The target was a bacterial DUF309 domain-containing protein, with the sequence: MLPDPWVERAWEIHRQLECLPVGTILKATVWLEERHRKAPHWKTAVAIALHYLVLAIREEGQAHADMIEEYLFRAVRWREAAILRLNEICPPTVRQGSGISCGH

The starting design was a minibinder of 85 residues: NVVLGVYAARKTLLAKSKNPKTRKVLKPLIKKMKPAVKIAKKAAAGPKAASKKELKKEVKKLKKKGKVSPLAIEALEELVETVPD

The two are predicted to dock like this:
């Protein structure tokens, strides 16, 4: 099975943030959601998705099945939003043909 | 497809987890989600595999059984609405 690169990245972030309380991570996530509402951007959506994945990882240690499920669904919904937003700016055909060059 | 994305993410989390308590939580979540995954795969395969009407009936039956989480049902309902008539 190929590992999910979003989960791999979230695991790295989780390790970096291990000393922080869950509440701090949640507050940062809410702040990012506010920024996205005011100024939607695919990079902000990526950050939100990754924060929800980290929250899901943190809840695994608490064995809170309901919270793990909620955060995981939110993470994937934001991942879908980020991909949709990115595709509007840089269609997959352009990326496939020459790697990345939407601004050129 | 939110349903398939969550399923894949849970499997990756399970594969990376070494904590027995965490594995006890993730394994049932993955198992309970399988009926929703089956419907989501039919929806992704296109209208020839299953019509929108048939998929709506399948989601309604799954919702009535009550074994699949409300979040998965909601994501399935959203997915089925995108299927062409």
């Amino acid at each position: 099975m190929l590992p999910d690169p979003w989960v791999e990245r979230a695991w790295e972030i989780h390790r970096q943030l291990e000393c922080l309380p869950v509440g701090t991570i949640l507050k940062a996530t809410v702040w990012l959601e506010e920024r996205h509402r005011k100024a939607p951007h695919w990079k902000t959506a990526v950050a939100i998705a990754l924060h929800y994945l980290v929250l899901a990882i943190r809840e695994e240690g608490q064995a809170h099945a309901d919270m793990i499920e909620e955060y995981l669904f939110r993470a994937v919904r934001w991942r879908e939003a980020a991909i949709l937003r990115l595709n509007e700016i840089c269609p997959p055909t352009v990326r496939q043909g020459s790697g990345i060059s939407c601004g050129h | 497809n939110v349903v398939l994305g969550v399923y894949a993410a849970r499997k990756t989390l399970l594969a990376k987890s070494k904590n027995p308590k965490t594995r006890k939580v993730l394994k049932p979540l993955i198992k309970k989600m399988k009926p929703a995954v089956k419907i989501a795969k039919k929806a992704a395969a296109g209208p020839k595999a299953a019509s929108k009407k048939e998929l709506k009936k399948e989601v309604k039956k799954l919702k009535k059984k009550g074994k699949v989480s409300p979040l998965a049902i909601e994501a399935l309902e959203e997915l089925v609405e995108t299927v062409p008539d």

The site was mostly helical, with a hydrophobic center formed by target L72, F73 and V76. Around it lay the target's acidic D4, E8, E60, E69, E70 and E80, and its basic R77. Binder helix 1 laid V2, V6 and L13 against the center and reached the target's N-terminal segment with K11, T12 and K16. Helix 2 met target E60 and A65, while helix 4 covered target F73 and formed a salt bridge to R77.

All structures and binding outcomes described here were predicted by computation, and none was measured. Each mutant was made from the baseline, the best design up to that point, and compared with it.

## Mutant 1: A9L

The substitution A9L, in binder helix 1, was predicted to be neutral. Alanine had only grazed target D4, V7 and L72, whereas the longer leucine reached target V76. Nearby, however, binder T12 lost its packing against target P3 and D4 and its hydrogen bond to the D4 backbone. The new hydrophobic contact may have been offset by this loosening one turn along the helix. A9 was retained.

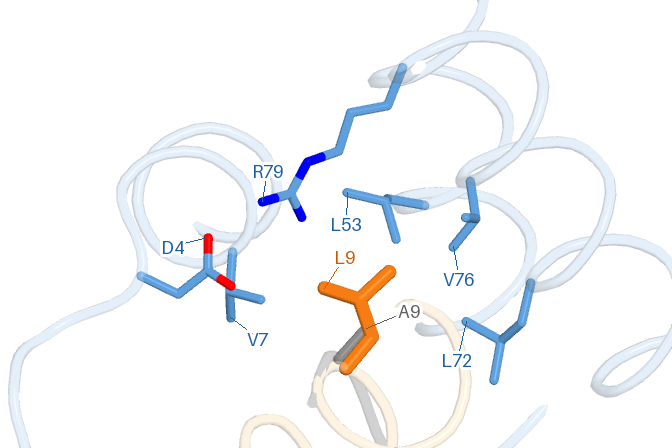
A9L among target D4, V7, L72 and V76, with the old side chain in gray, the new one in orange and target residues in blue. Each close-up shows one of several predicted models, with close polar atoms joined by dashes; the discussion ignores those that don't recur across predictions.

## Mutant 2: T12W/L71E/A75E

Combining T12W in helix 1 with L71E and A75E in helix 4 was predicted to be strongly deleterious. The complex could not be modelled reliably, leaving only the old contacts as a guide. Binder T12 had fitted against target P3, D4 and V7, where tryptophan might be too bulky. Binder L71 and A75 had covered target F73, and glutamates would put negative charge on that ring, near target E69 and E70. Any of these changes could have been responsible, and none was kept.

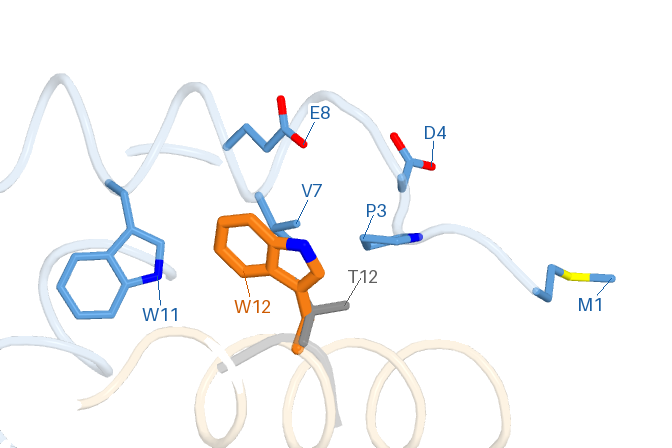
T12W beside target P3, D4, V7 and W11.

## Mutant 3: N1Y/T12K/V25L

This mutant carried N1Y at the binder's N terminus, T12K in helix 1 and V25L in helix 2, and was predicted to be strongly deleterious. Again, no trustworthy binding arrangement emerged. Binder N1 had bonded to target E80 through its backbone, which tyrosine could in principle also do, and V25 had rested on target A65. Exchanging the compact T12 for a long, charged lysine was a plausible cause, but its effect could not be separated from the others. The baseline stood.

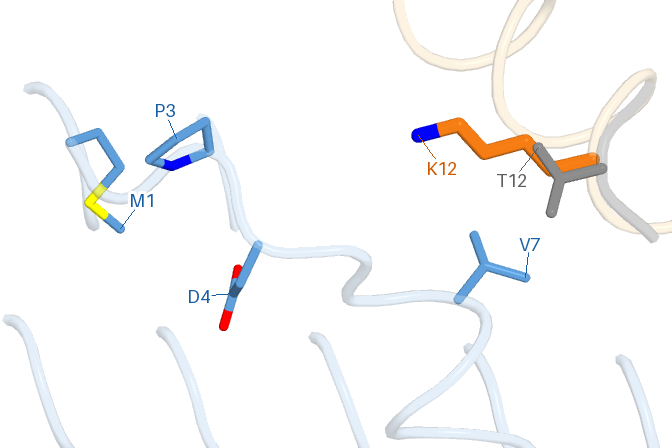
T12K beside target M1, P3, D4 and V7.

## Mutant 4: V25N/E74K/A75R

Together, V25N in helix 2 and E74K/A75R in helix 4 were predicted to be deleterious. The polar asparagine gave up valine's packing on target A65. Binder E74 had lain at the edge of target R77, and the lysine found no lasting partner. Binder R75 still covered target F73, but brought its positive charge close to target R77. Charge repulsion and lost packing probably contributed, and the set was discarded.

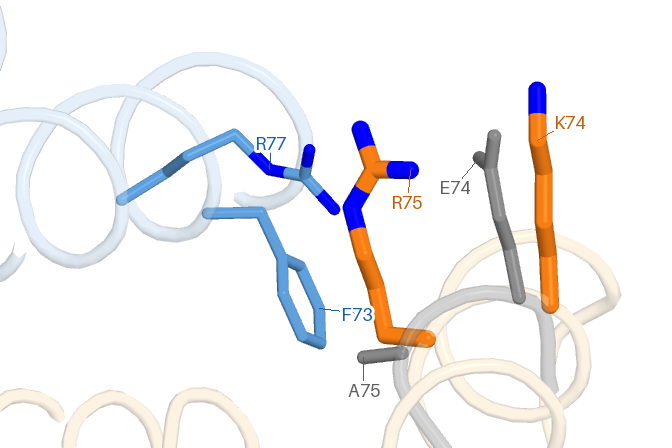
A75R and E74K with target F73 and R77.

## Mutant 5: T12S/V25L/L71E

T12S/V25L/L71E, which altered helices 1, 2 and 4, was predicted to be deleterious. Serine preserved the hydrogen bond to the backbone of target D4 but packed only against V7, while binder L25 reached target A63 as well as A65. Binder L71 had lain across target E69, E70 and F73. Glutamate kept only the F73 packing and placed its carboxylate near that of E69. This repulsion was a likely liability, although the reduced packing at position 12 may also have mattered. The starting design remained the baseline.

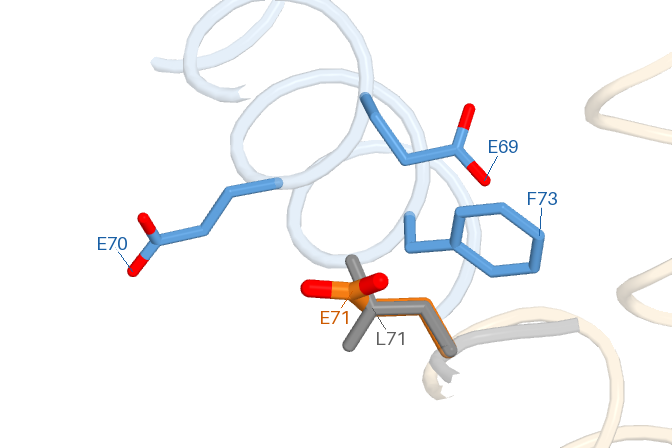
L71E with target E69, E70 and F73.

## Mutant 6: R10Q/K64A/T82S

The substitutions R10Q in helix 1, K64A in helix 3 and T82S in helix 4 were jointly predicted to be beneficial. Binder R10 had formed a salt bridge with target E69 and packed against L72, whereas glutamine merely brushed L72. Binder positions 64 and 82 had no persistent contact with the target before or after.

The gains appeared elsewhere: binder S17 formed a hydrogen bond to target E60, and binder L29 and M33 packed against target A65 and F73, respectively. The binder may have settled so that helix 2 engaged more fully, though no single substitution could be credited. The salt bridge was evidently dispensable in this combination. All three substitutions entered the baseline.

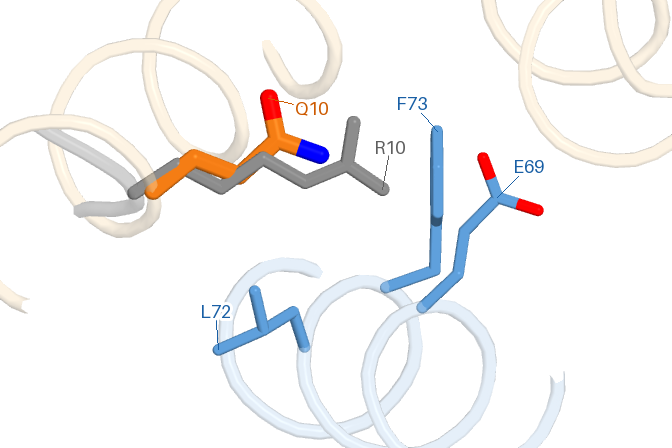
R10Q with target E69, L72 and F73.

## Mutant 7: T22S

On its own, T22S in helix 2 was predicted to be beneficial. Threonine had packed against target E60 and hydrogen-bonded to its backbone. Serine preserved these interactions and added a hydrogen bond to the E60 side chain, and binder L26 also came to rest against E60. Removing threonine's methyl group probably let the hydroxyl and the surrounding helix fit more closely. T22S was carried forward.

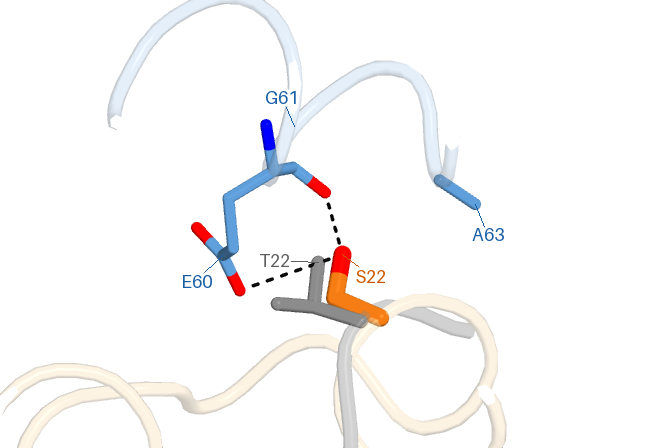
T22S beside target E60, G61 and A63.

## Mutant 8: S22V

At the same position, S22V was predicted to be deleterious. Valine still touched target E60, but without a hydroxyl it lost serine's hydrogen bonds, and binder L26 drew away from E60. Valine resembles threonine in shape, so the three residues together suggested a preference for a small, unbranched side chain able to donate a hydrogen bond. S22 stayed.

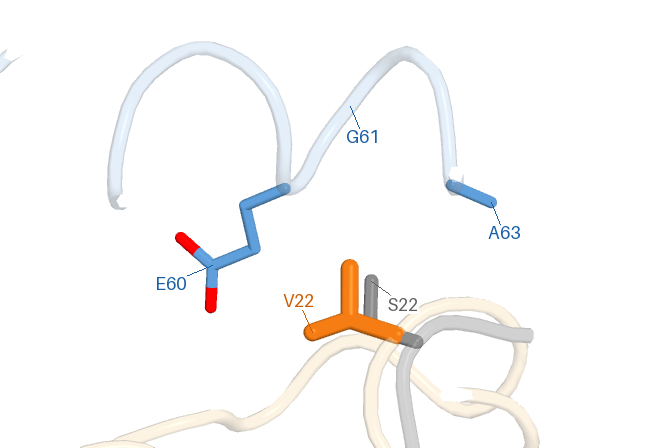
S22V beside target E60, G61 and A63.

## Mutant 9: E78D

Shortening an acidic side chain in helix 4 by E78D was predicted to be neutral. Aspartate formed a salt bridge with target R77, just as glutamate had. The long, flexible arginine could presumably accommodate a partner shorter by one methylene group. With nothing gained, the baseline kept E78.

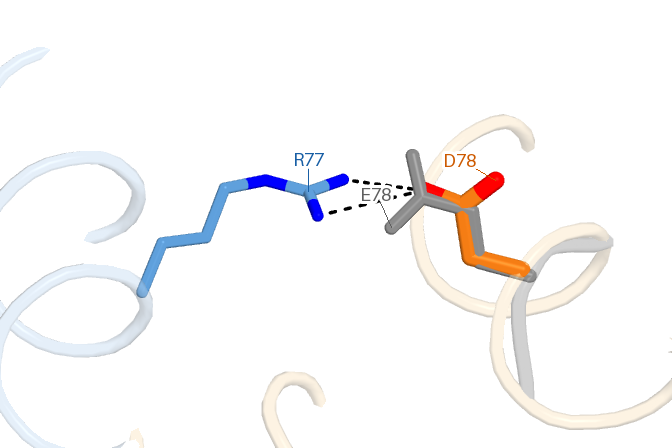
E78D opposite target R77.

## Mutant 10: A8E/T12I/A72L

When A8E and T12I in helix 1 were joined by A72L in helix 4, the result was predicted to be strongly deleterious. Binder A8 had lightly touched target D4, and glutamate made no stable contact, perhaps because the two acids repelled each other. Isoleucine at position 12 held on to target V7 but lost the packing on P3 and D4 and the backbone hydrogen bond.

Binder L72 gained packing on target F73, yet binder K11 left target M1, and binder S17 and S22 lost their bonds to the side chain of target E60. The disturbance thus extended beyond the substituted sites and could not be assigned to any one of them. All three substitutions were dropped.

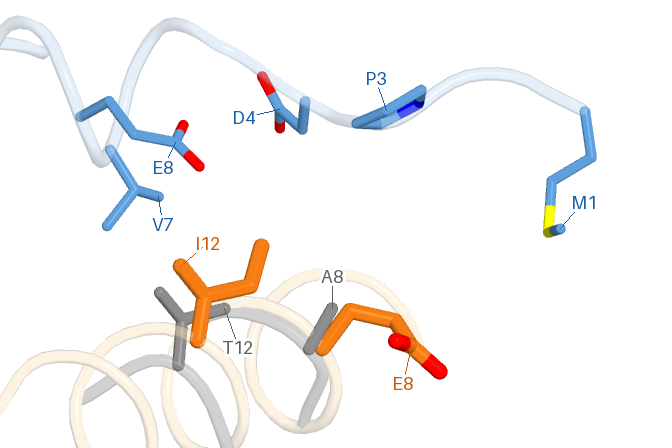
T12I and A8E near target P3, D4, V7 and E8.

## Mutant 11: A75M

The single substitution A75M in helix 4 was predicted to be deleterious. Methionine maintained alanine's contact with target F73 and added packing against R77, so the contacts alone did not explain the result. The arginine and glutamate tried here had also belonged to unfavorable mutants, which was consistent with a position best suited to a small residue. A75 was retained.

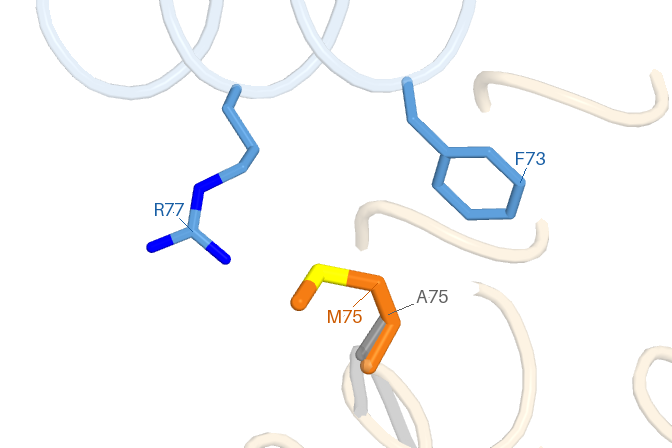
A75M with target F73 and R77.

## Mutant 12: V6W

Introducing tryptophan into helix 1 by V6W was predicted to be strongly deleterious. Valine had sat on the hydrophobic center, against target L72, F73 and V76. Tryptophan exchanged the V76 contact for one with target E69. In addition, binder L13 lost target L72, binder M33 lost target F73, and binder L26 lost target E60. The large indole ring probably wedged apart surfaces that had fitted around valine, and the substitution was rejected.

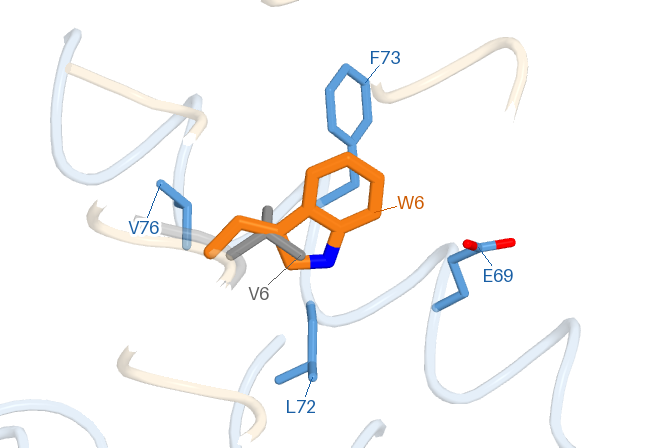
V6W among target E69, L72, F73 and V76.

## Mutant 13: L29T

In helix 2, L29T was predicted to be neutral. Leucine had packed against target A65 and I68, while the shorter threonine only skimmed A65, and binder L26 lost its contact with target E60. Meanwhile binder N19 hydrogen-bonded to the backbone of target G61, and binder A9 and S22 gained packing on target L72 and A63, respectively. These adjustments may have balanced the losses. The baseline kept L29.

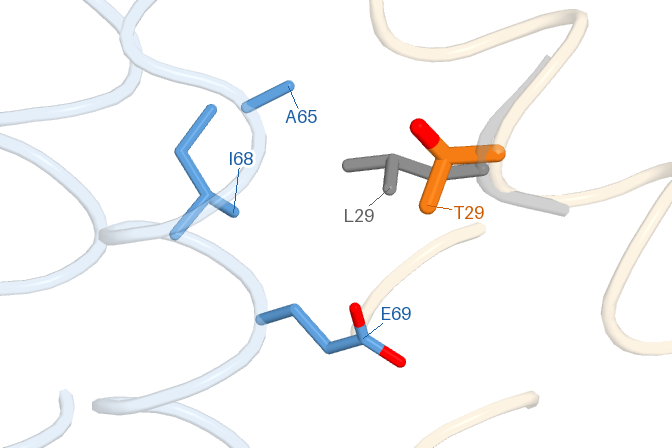
L29T with target A65, I68 and E69.

## Mutant 14: L26P

The prediction for L26P, also in helix 2, was strongly deleterious. Leucine had rested against target E60, and the proline mutant could not be placed on the target with confidence. Loss of that contact was an unlikely explanation, since it had also disappeared in the neutral L29T mutant. Proline lacks the amide hydrogen needed for helical hydrogen bonding, so it more probably distorted helix 2. L26 was retained.

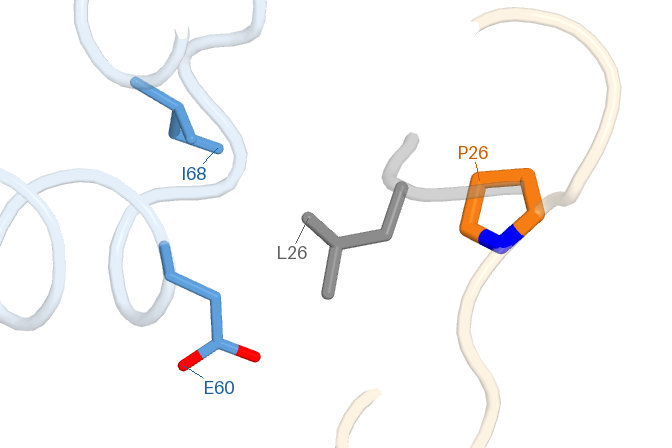
L26P, with the mutant laid onto the baseline's pose, near target E60 and I68.

## Mutant 15: T12K/L29V/A72E

Spread over helices 1, 2 and 4, T12K/L29V/A72E was predicted to be deleterious. Of threonine's contacts, lysine kept only target V7, and it formed no salt bridge with the nearby target D4 or E8. Binder K11 and K16 also lost packing on target M1 and E8, respectively. Binder V29 scarcely reached target A65, while binder E72 lay on target F73 with its charge close to target E69.

Because a shorter residue at position 29 had been tolerated, the loosened helix 1 contacts and the charge repulsion were the likelier causes. The baseline was unchanged.

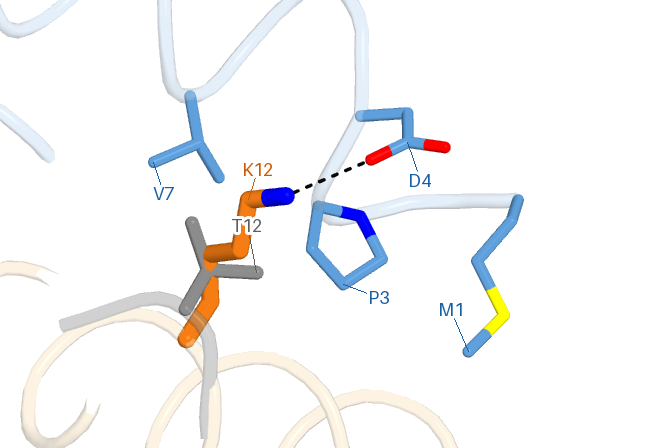
T12K near target M1, P3, D4 and V7.

## Mutant 16: T12A

Made alone, T12A in helix 1 was predicted to be neutral. Alanine still packed against target D4 and V7, but gave up P3 and the hydrogen bond to the D4 backbone. That bond was therefore not essential, and a compact shape may have mattered more at this position.

Binder S17 and S22 also lost their hydrogen bonds to the side chain of target E60 without an evident penalty. This cautioned against attributing the earlier benefit of T22S solely to its added bond. T12 was retained.

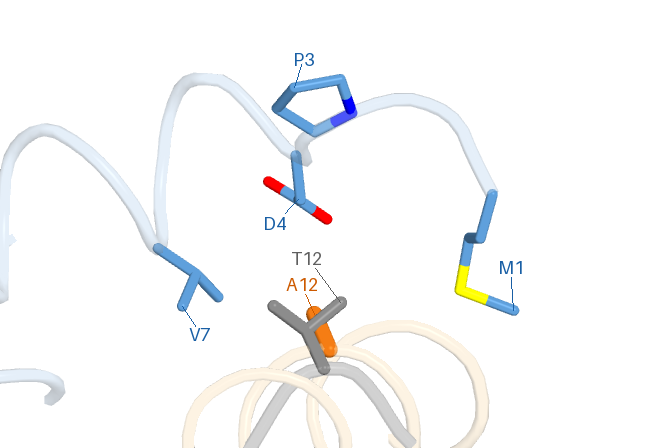
T12A beside target M1, P3, D4 and V7.

## The final design

The best design was mutant 7, which carried R10Q/T22S/K64A/T82S relative to the start. Together these substitutions were predicted to be strongly beneficial, and the interface was modelled with confidence.

Its sequence was: NVVLGVYAAQKTLLAKSKNPKSRKVLKPLIKKMKPAVKIAKKAAAGPKAASKKELKKEVKKLKAKGKVSPLAIEALEELVESVPD

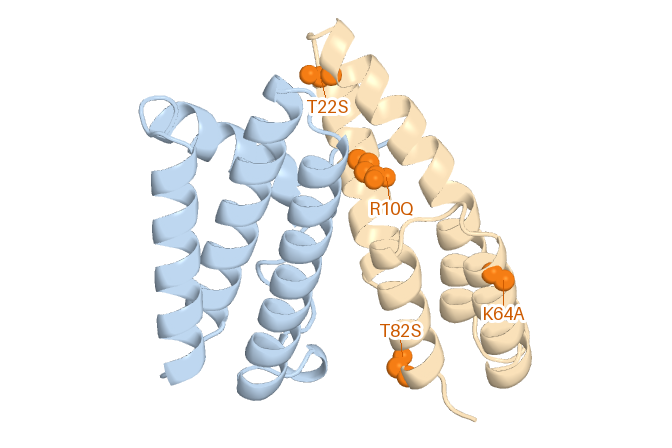
The final complex, with the target in pale blue, the binder in pale orange and the side chains that differ from the start as orange spheres.

## What the target wanted from a binder

The predictions favored a close hydrophobic fit over target L72, F73 and V76, supplied by binder V2, V6, L13, M33, L71 and A75. Extra bulk brought no advantage there: valine was preferred to tryptophan at position 6 and alanine to methionine at position 75, while leucine at position 9 was merely tolerated.

At the edges, the predictions favored compact residues. Serine suited binder position 22, against target E60, better than threonine or valine, and either threonine or alanine served at position 12, against target D4 and V7. Either acidic residue at binder position 78 paired with target R77. Binder position 29 accepted leucine or threonine, and position 10 did not need its arginine when accompanied by K64A/T82S.

The clearest features to avoid were a bulky residue at binder position 6 and proline within helix 2. On the weaker evidence of combined substitutions, the predictions also disfavored larger residues at position 12, acidic residues at positions 71 and 72 near target E69, and positive charge at position 75 near target R77.